# Exploring a minibinder for a bacterial Aha1-like protein

The target is a bacterial protein containing an Activator of Hsp90 ATPase homologue 1/2-like C-terminal domain.

Target sequence: MTERSIAHGSFTIERHYDAGPARVYRAFADPEQKKQWFGEGEPGTGVFDFREGGREYNTGKMGGDTYAFDCSFRDIVPDVRIVYSYEMHLNGQRISVSVASLEFRPEGAGTHLVVTEHGMFLDGLDTVEQRREGTEQLMDLLGGHLVKI

The starting binder has 92 residues: SNPEMKKLVEELEKLAEKFIEVVREEKPDYELLKRQYEEIEVVLRKIKEETKDPEVKRSVDRIIKYYKEGEPANYAVIAQALLSLLSRLKKQ

Predicted starting complex, target first:
């Protein structure tokens, strides 16, 4: 018997990159760049329509499980911010719904990136702490990508 | 102000600067990076023992995980994680 629940959680993550805001923003906006650090997903199954009202859809497999990232872009100011809502699915079952924002703040020649998320984590299938930790790791992967380009 | 932590942060910063310079080379010397990382990890473990900040502890654990679970280790990712950790430590 599956116990139904909603756990609410929010977090803010900050990073400092030597790359300027336009370069950091483009790492999200350019599909060829984003797949280098965020992941490519299953070939032929993804959507990447980077515009207000556009969709990003991606799937991946981990340990026999299939995860899906289903994102809608809500507000985009080039080189400044991206606001989006998204769901995560595990084997076709929705496990969370979130709204999130990315702010690309100039800091000298570099960028102070601020990531915020507010989420609803469904039926104990994921937690805000696991989401925060995964997001921390993604921002480090982004940094590794930016260091090399 | 904790003078032991201040010394560890200064040591980490010096080691990280050298490490990041090598990471950014067109053809990095991976044997050198491995030796530099091993020295960095000693300091990271001391920082983890000394700090009372749970996020510093988690950040150290992430860096060590990136090194140990990489095949091979992704030194650029480690470099960014070190910069992030130093930024937080220097605000304390």
């Amino acid at each position: 018997m599956t116990e139904r629940s909603i756990a609410h959680g929010s977090f803010t993550i900050e990073r400092h990159y030597d790359a300027g805001p336009a370069r950091v923003y483009r790492a999200f906006a350019d599909p060829e760049q984003k797949k280098q650090w965020f992941g490519e997903g299953e070939p032929g199954t993804g959507v990447f329509d980077f515009r207000e009202g556009g969709r990003e859809y991606n799937t991946g497999k981990m340990g026999g499980d299939t995860y899906a990232f289903d994102c809608s872009f809500r507000d985009i100011v080039p080189d400044v911010r991206i606001v989006y809502s998204y769901e995560m699915h595990l084997n076709g079952q929705r496990i969370s719904v979130s709204v999130a924002s990315l702010e690309f703040r100039p800091e000298g020649a570099g960028t102070h990136l601020v990531v915020t998320e507010h989420g609803m984590f469904l039926d104990g299938l994921d937690t805000v702490e696991q989401r925060r930790e995964g997001t921390e790791q993604l921002m480090d992967l982004l940094g590794g990508h930016l260091v090399k380009i | 102000s904790n003078p032991e932590m201040k010394k560890l942060v200064e040591e980490l910063e010096k080691l990280a600067e050298k490490f990041i310079e090598v990471v950014r080379e067109e053809k990095p010397d991976y044997e050198l990076l491995k030796r530099q990382y091993e020295e960095i990890e000693v300091v990271l473990r001391k920082i983890k023992e000394e700090t009372k900040d749970p996020e510093v502890k988690r950040s150290v654990d992430r860096i060590i995980k990136y090194y140990k679970e990489g095949e091979p280790a992704n030194y650029a990712v480690i470099a960014q994680a070190l910069l992030s950790l130093l930024s937080r430590l220097k605000k304390q």

The target site pairs a helical stretch, running from acidic E133, E136 and D140 to V147 and K148, with a neighbouring strand and loop carrying R15, H16 and D18. The binder faces it mainly with helices 3 and 4. All structures and binding effects here are computed, not measured. Each design changes the parent sequence, meaning the best one so far.

## V to N at position 77

Binder V77, on helix 4, rests against target D140 and L141. Which way does N shift predicted affinity? Sharply downward. No reliable bound arrangement emerges, perhaps because a polar amide is costly to bury here.

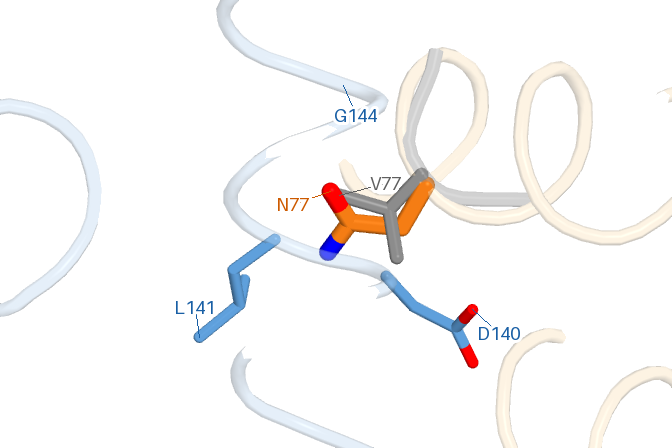
V to N at position 77, with the old side chain gray, the new orange, and target D140, L141 and G144 blue. The close-ups each come from a single predicted structure, whose polar contacts are dashed; the text goes by what most predictions agree on, which may be fewer bonds.

## R to K at position 62, S to N at position 84

Binder R62, on helix 3, forms salt bridges with target E133, E136 and D140, while S84, on helix 4, hydrogen-bonds to target R15. What would you expect from K and N? Expect roughly unchanged binding. K62 bridges only to D140, which may suffice, and N84 grazes target H16.

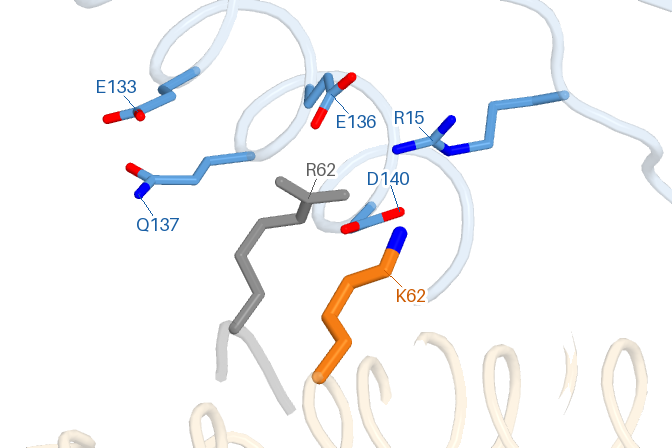
R to K at position 62, near target E133, E136 and D140.

## V to T at position 23, R to G at position 24

On helix 1, V23 makes a backbone hydrogen bond to target K148, and R24 pairs with target D18. How does this design compare with the parent sequence? Its predicted affinity falls short. Both positions lose steady contact, and glycine may loosen the helix, but neither change can be blamed alone.

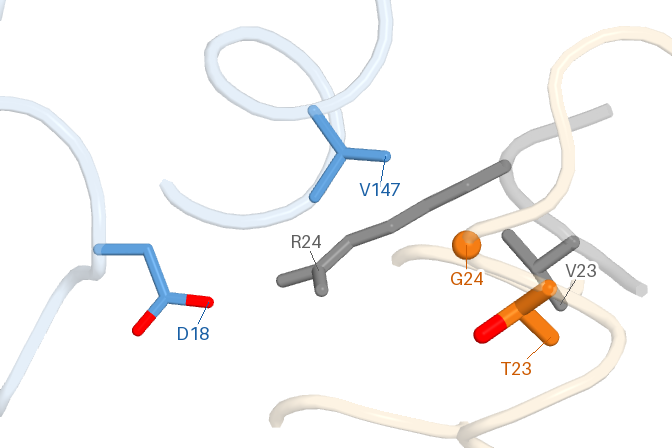
V to T at position 23 and R to G at position 24, with target D18 and V147.

## Y to E at position 66

Y66, on helix 3, lies against target Q137 and hydrogen-bonds to D140. Would E be expected to raise or lower binding? Most likely neither. E66 loses touch, but the binder shifts, and new contacts with target V147 and D18 may compensate.

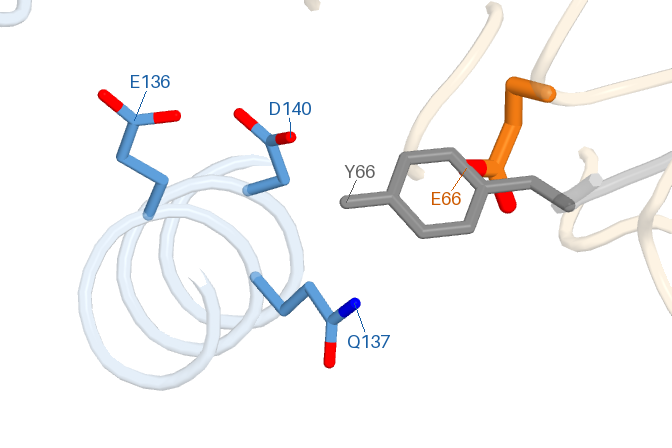
Y to E at position 66, near target Q137 and D140.

## V to P at position 42

V42, on helix 2, has no lasting target contact. Which way does P move computed affinity? In neither direction. Proline often disrupts helices, but this one also sits off the interface, which may explain the tolerance.

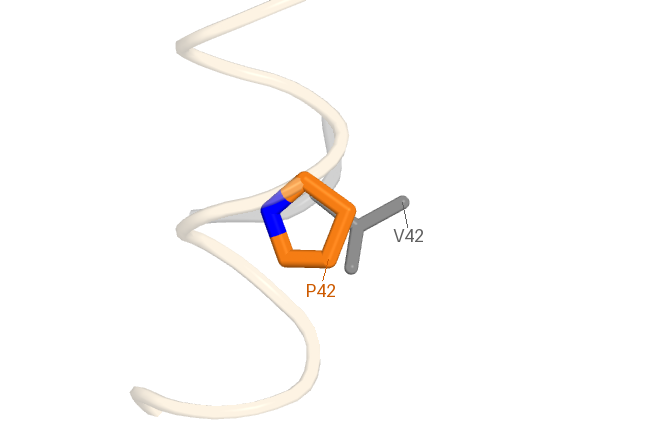
V to P at position 42, with no target residue close enough to draw.

## S to D at position 87

S87, on helix 4, only brushes target H16. What would you expect from D? Stronger binding is predicted, and the change is carried forward. D87 touches H16 just as lightly, so the contacts do not explain the gain.

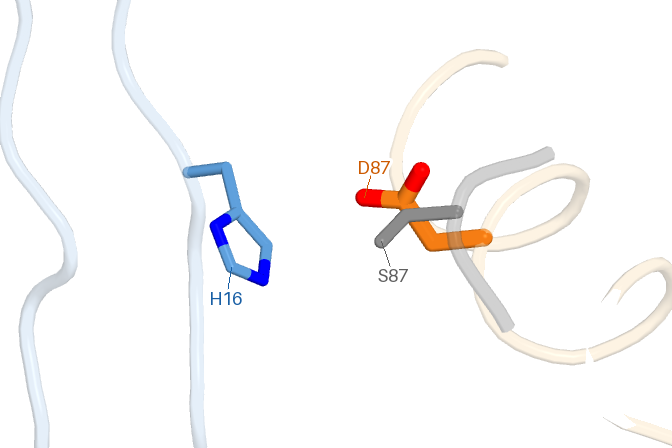
S to D at position 87, beside target H16.

## S to H at position 84

Binder S84 now both leans on and hydrogen-bonds to target R15. How does H compare? It far outperforms the parent sequence in predicted affinity and is kept. The same interactions persist, so a better fit of the ring against arginine is only a possible reason.

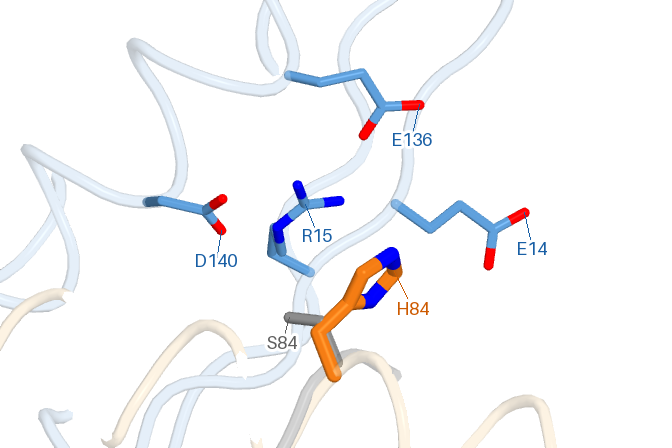
S to H at position 84, near target E14 and R15.

## R to V at position 62

Binder R62 lies along target E133, E136 and Q137, with salt bridges to E133 and D140. Would V raise or lower predicted binding? Lower it, and greatly. Short, uncharged V62 holds no steady contact, and a new bridge from binder R58 to target E136 apparently cannot compensate.

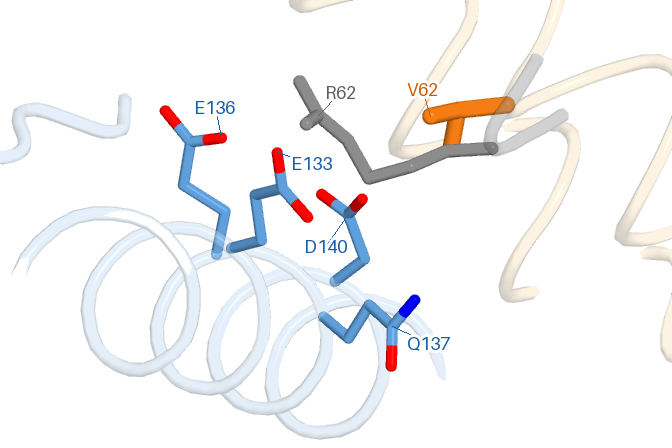
R to V at position 62, facing target E133, E136 and D140.

## E to K at position 55, V to T at position 77

E55, on helix 3, sits near the similarly charged target E136, and V77 meets target D140 and L141. Which way do K and T shift modelled affinity? Downward. The charge repulsion disappears and T77 keeps valine's neighbours. Burying a hydroxyl may be the cost, echoing asparagine, though the changes are not separated.

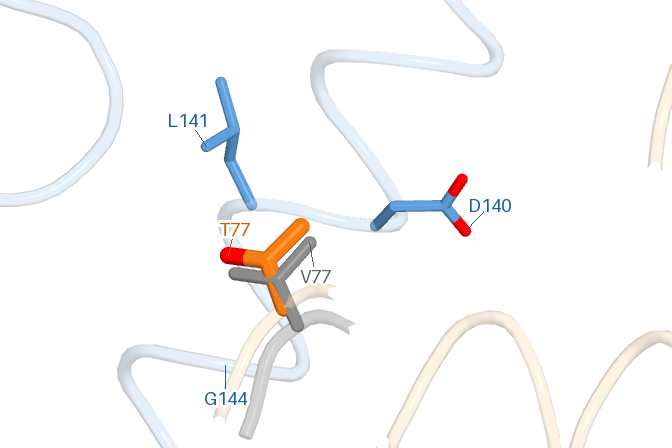
V to T at position 77, against target D140 and L141.

## K to T at position 65

K65, on helix 3, just reaches target Q137. What would you expect from T? Expect roughly unchanged binding. Both this position and binder Y66 lose touch with Q137, suggesting those contacts contribute little.

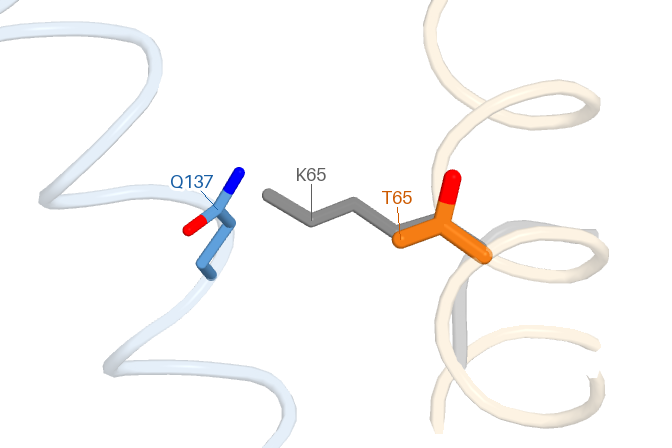
K to T at position 65, near target Q137.

## Q to G at position 80, A to L at position 81

On helix 4, Q80 rests on target G143 and V147, while A81 skims target D140. How does this pair compare with the parent sequence? It is predicted to bind better, and both changes stay. L81 settles against D140, G80 makes little contact, and binder A79 and L83 reach target V147 and D18, respectively. Redistributing bulk may seat the helix better, though neither change earns the credit alone.

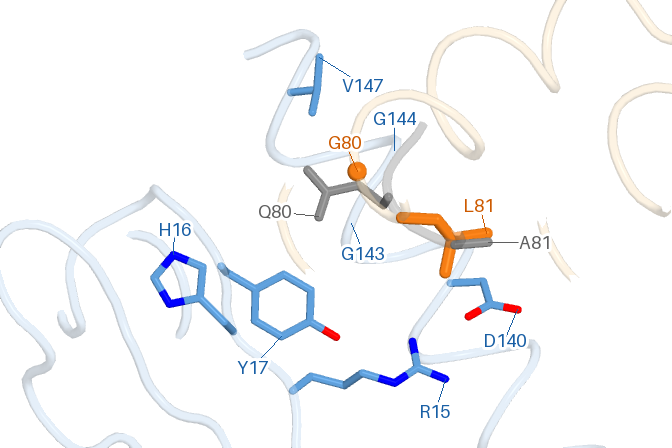
Q to G at position 80 and A to L at position 81, with target D140, G143 and V147.

## R to E at position 62

Binder R62 still bridges to target E133 and D140. Would E be expected to raise or lower binding? It is predicted to lower it severely. No dependable complex is modelled, plausibly because the acidic patch repels glutamate.

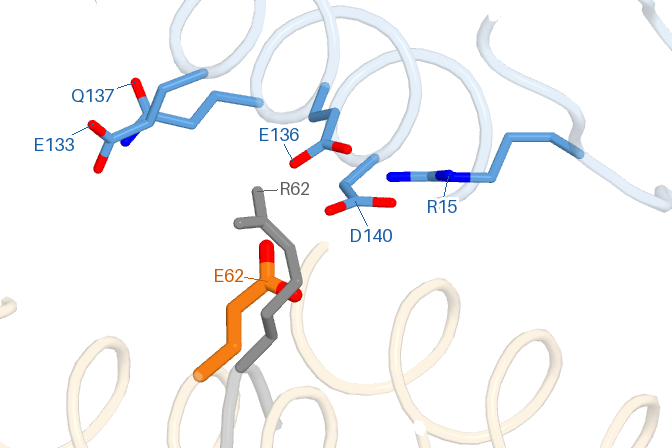
R to E at position 62, near target E133, E136 and D140.

## H to E at position 84

Binder H84 lies against target R15 and hydrogen-bonds to the backbone of target H16. Which way does E move predicted affinity? Neither way. E84 keeps both interactions and adds a salt bridge to R15, perhaps offset by contacts lost at binder L81 and L83.

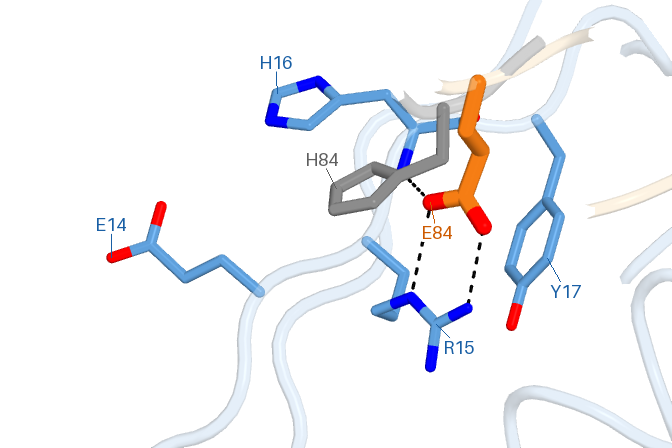
H to E at position 84, beside target R15 and H16.

## K to E at position 46, D to T at position 87

K46, on helix 2, has no steady target partner, while D87 now rests on target H16, near acidic target E107. What would you expect from E and T? Expect similar binding. E46 stays out of contact and T87 still meets H16, so the charge at 87 seems dispensable.

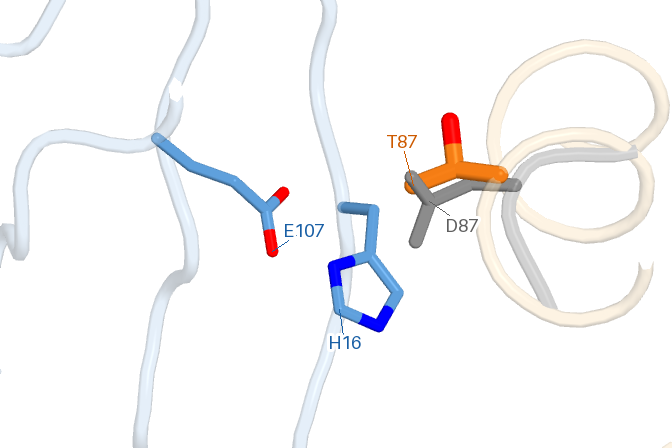
D to T at position 87, with target H16 and E107.

## L to R at position 81

Binder L81 presses against target D140. How does R compare with the parent sequence? Its predicted affinity falls far short. R81 gains a salt bridge to D140, but binder R62 and Y66 lose their bonds to that residue. This competition, plus repulsion from nearby target R15, probably outweighs the gain.

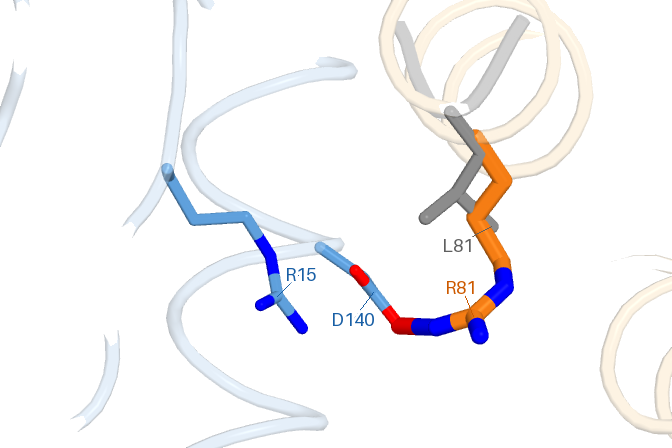
L to R at position 81, with target R15 and D140.

## D to A at position 87

Binder D87 contacts target H16, close to E107. Would A raise or lower predicted binding? Neither. A87 retains the H16 contact, which apparently needs only a small side chain.

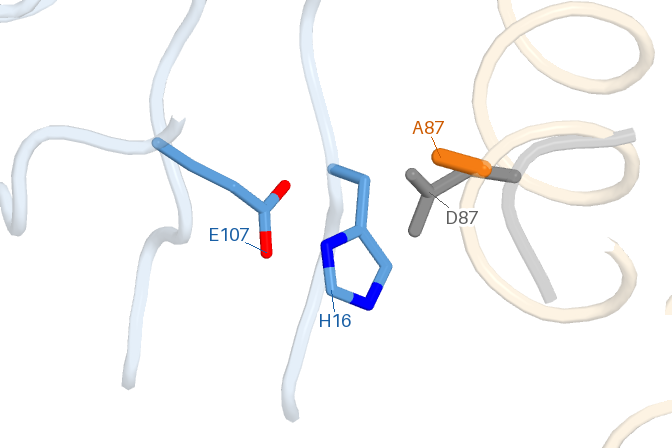
D to A at position 87, near target H16 and E107.

## Y to M at position 66, L to M at position 83

Binder Y66 touches and hydrogen-bonds to target D140, and L83, on helix 4, meets target D18. Which way do two methionines shift computed affinity? Downward. M83 adds contact with target V147, but M66 scarcely reaches D140. The lost hydrogen bond may matter, although glutamate was tolerated at 66 earlier, when the binder shifted, and either change could be responsible.

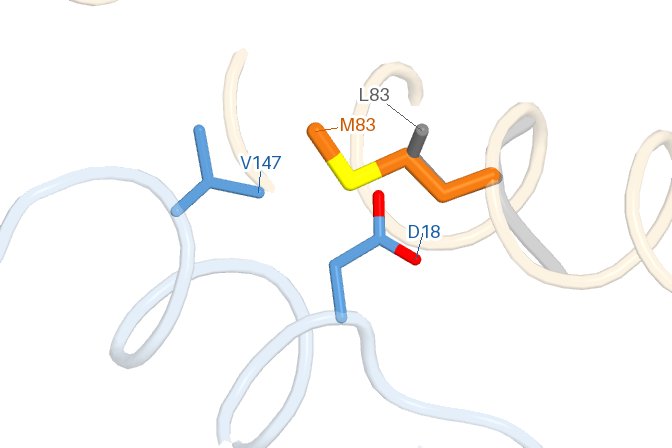
L to M at position 83, with target D18 and V147.

## S to T at position 59, D to S at position 87

S59, on helix 3, has no lasting target contact, and D87 leans on target H16. What would you expect from T and S? Expect about the same binding. T59 stays uninvolved and S87 contacts H16, suggesting that aspartate's earlier advantage depends on context.

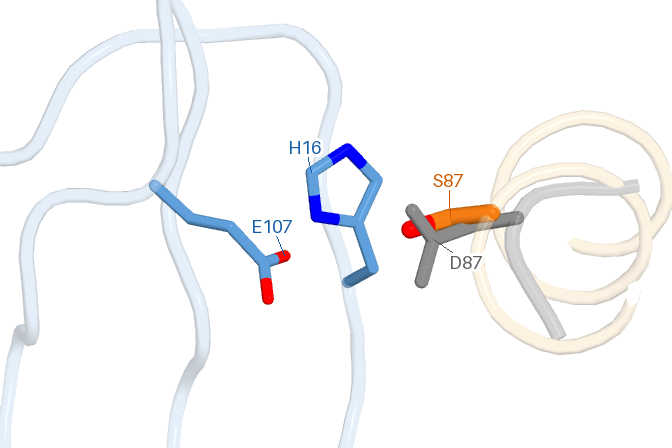
D to S at position 87, beside target H16 and E107.

## What the predictions favor

The best design carries Q to G at position 80, A to L at position 81, S to H at position 84 and S to D at position 87. It is predicted to bind far better than the start, with a confidently modelled interface.

Final sequence: SNPEMKKLVEELEKLAEKFIEVVREEKPDYELLKRQYEEIEVVLRKIKEETKDPEVKRSVDRIIKYYKEGEPANYAVIAGLLLHLLDRLKKQ

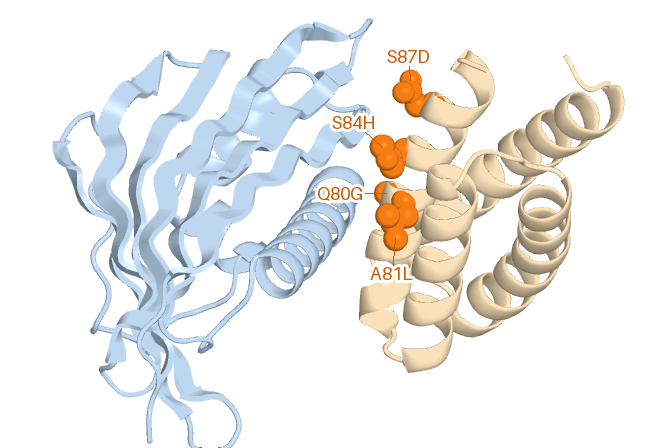
The final complex, with the target pale blue, the binder pale orange and changed side chains as orange spheres.

The predictions favor a positive side chain at binder position 62, arginine or apparently lysine, facing target D140 and its acidic neighbours. They favor nonpolar valine at 77, glycine at 80 together with leucine at 81, and histidine or glutamate at 84 against target R15 and H16. The binder pairs V23 with R24 and Y66 with L83 are worth retaining, while position 87 accepts several small residues.

Avoid removing or reversing the charge at 62, putting polar groups at 77, or placing arginine at 81, where its salt bridge appears to displace existing bonds to target D140.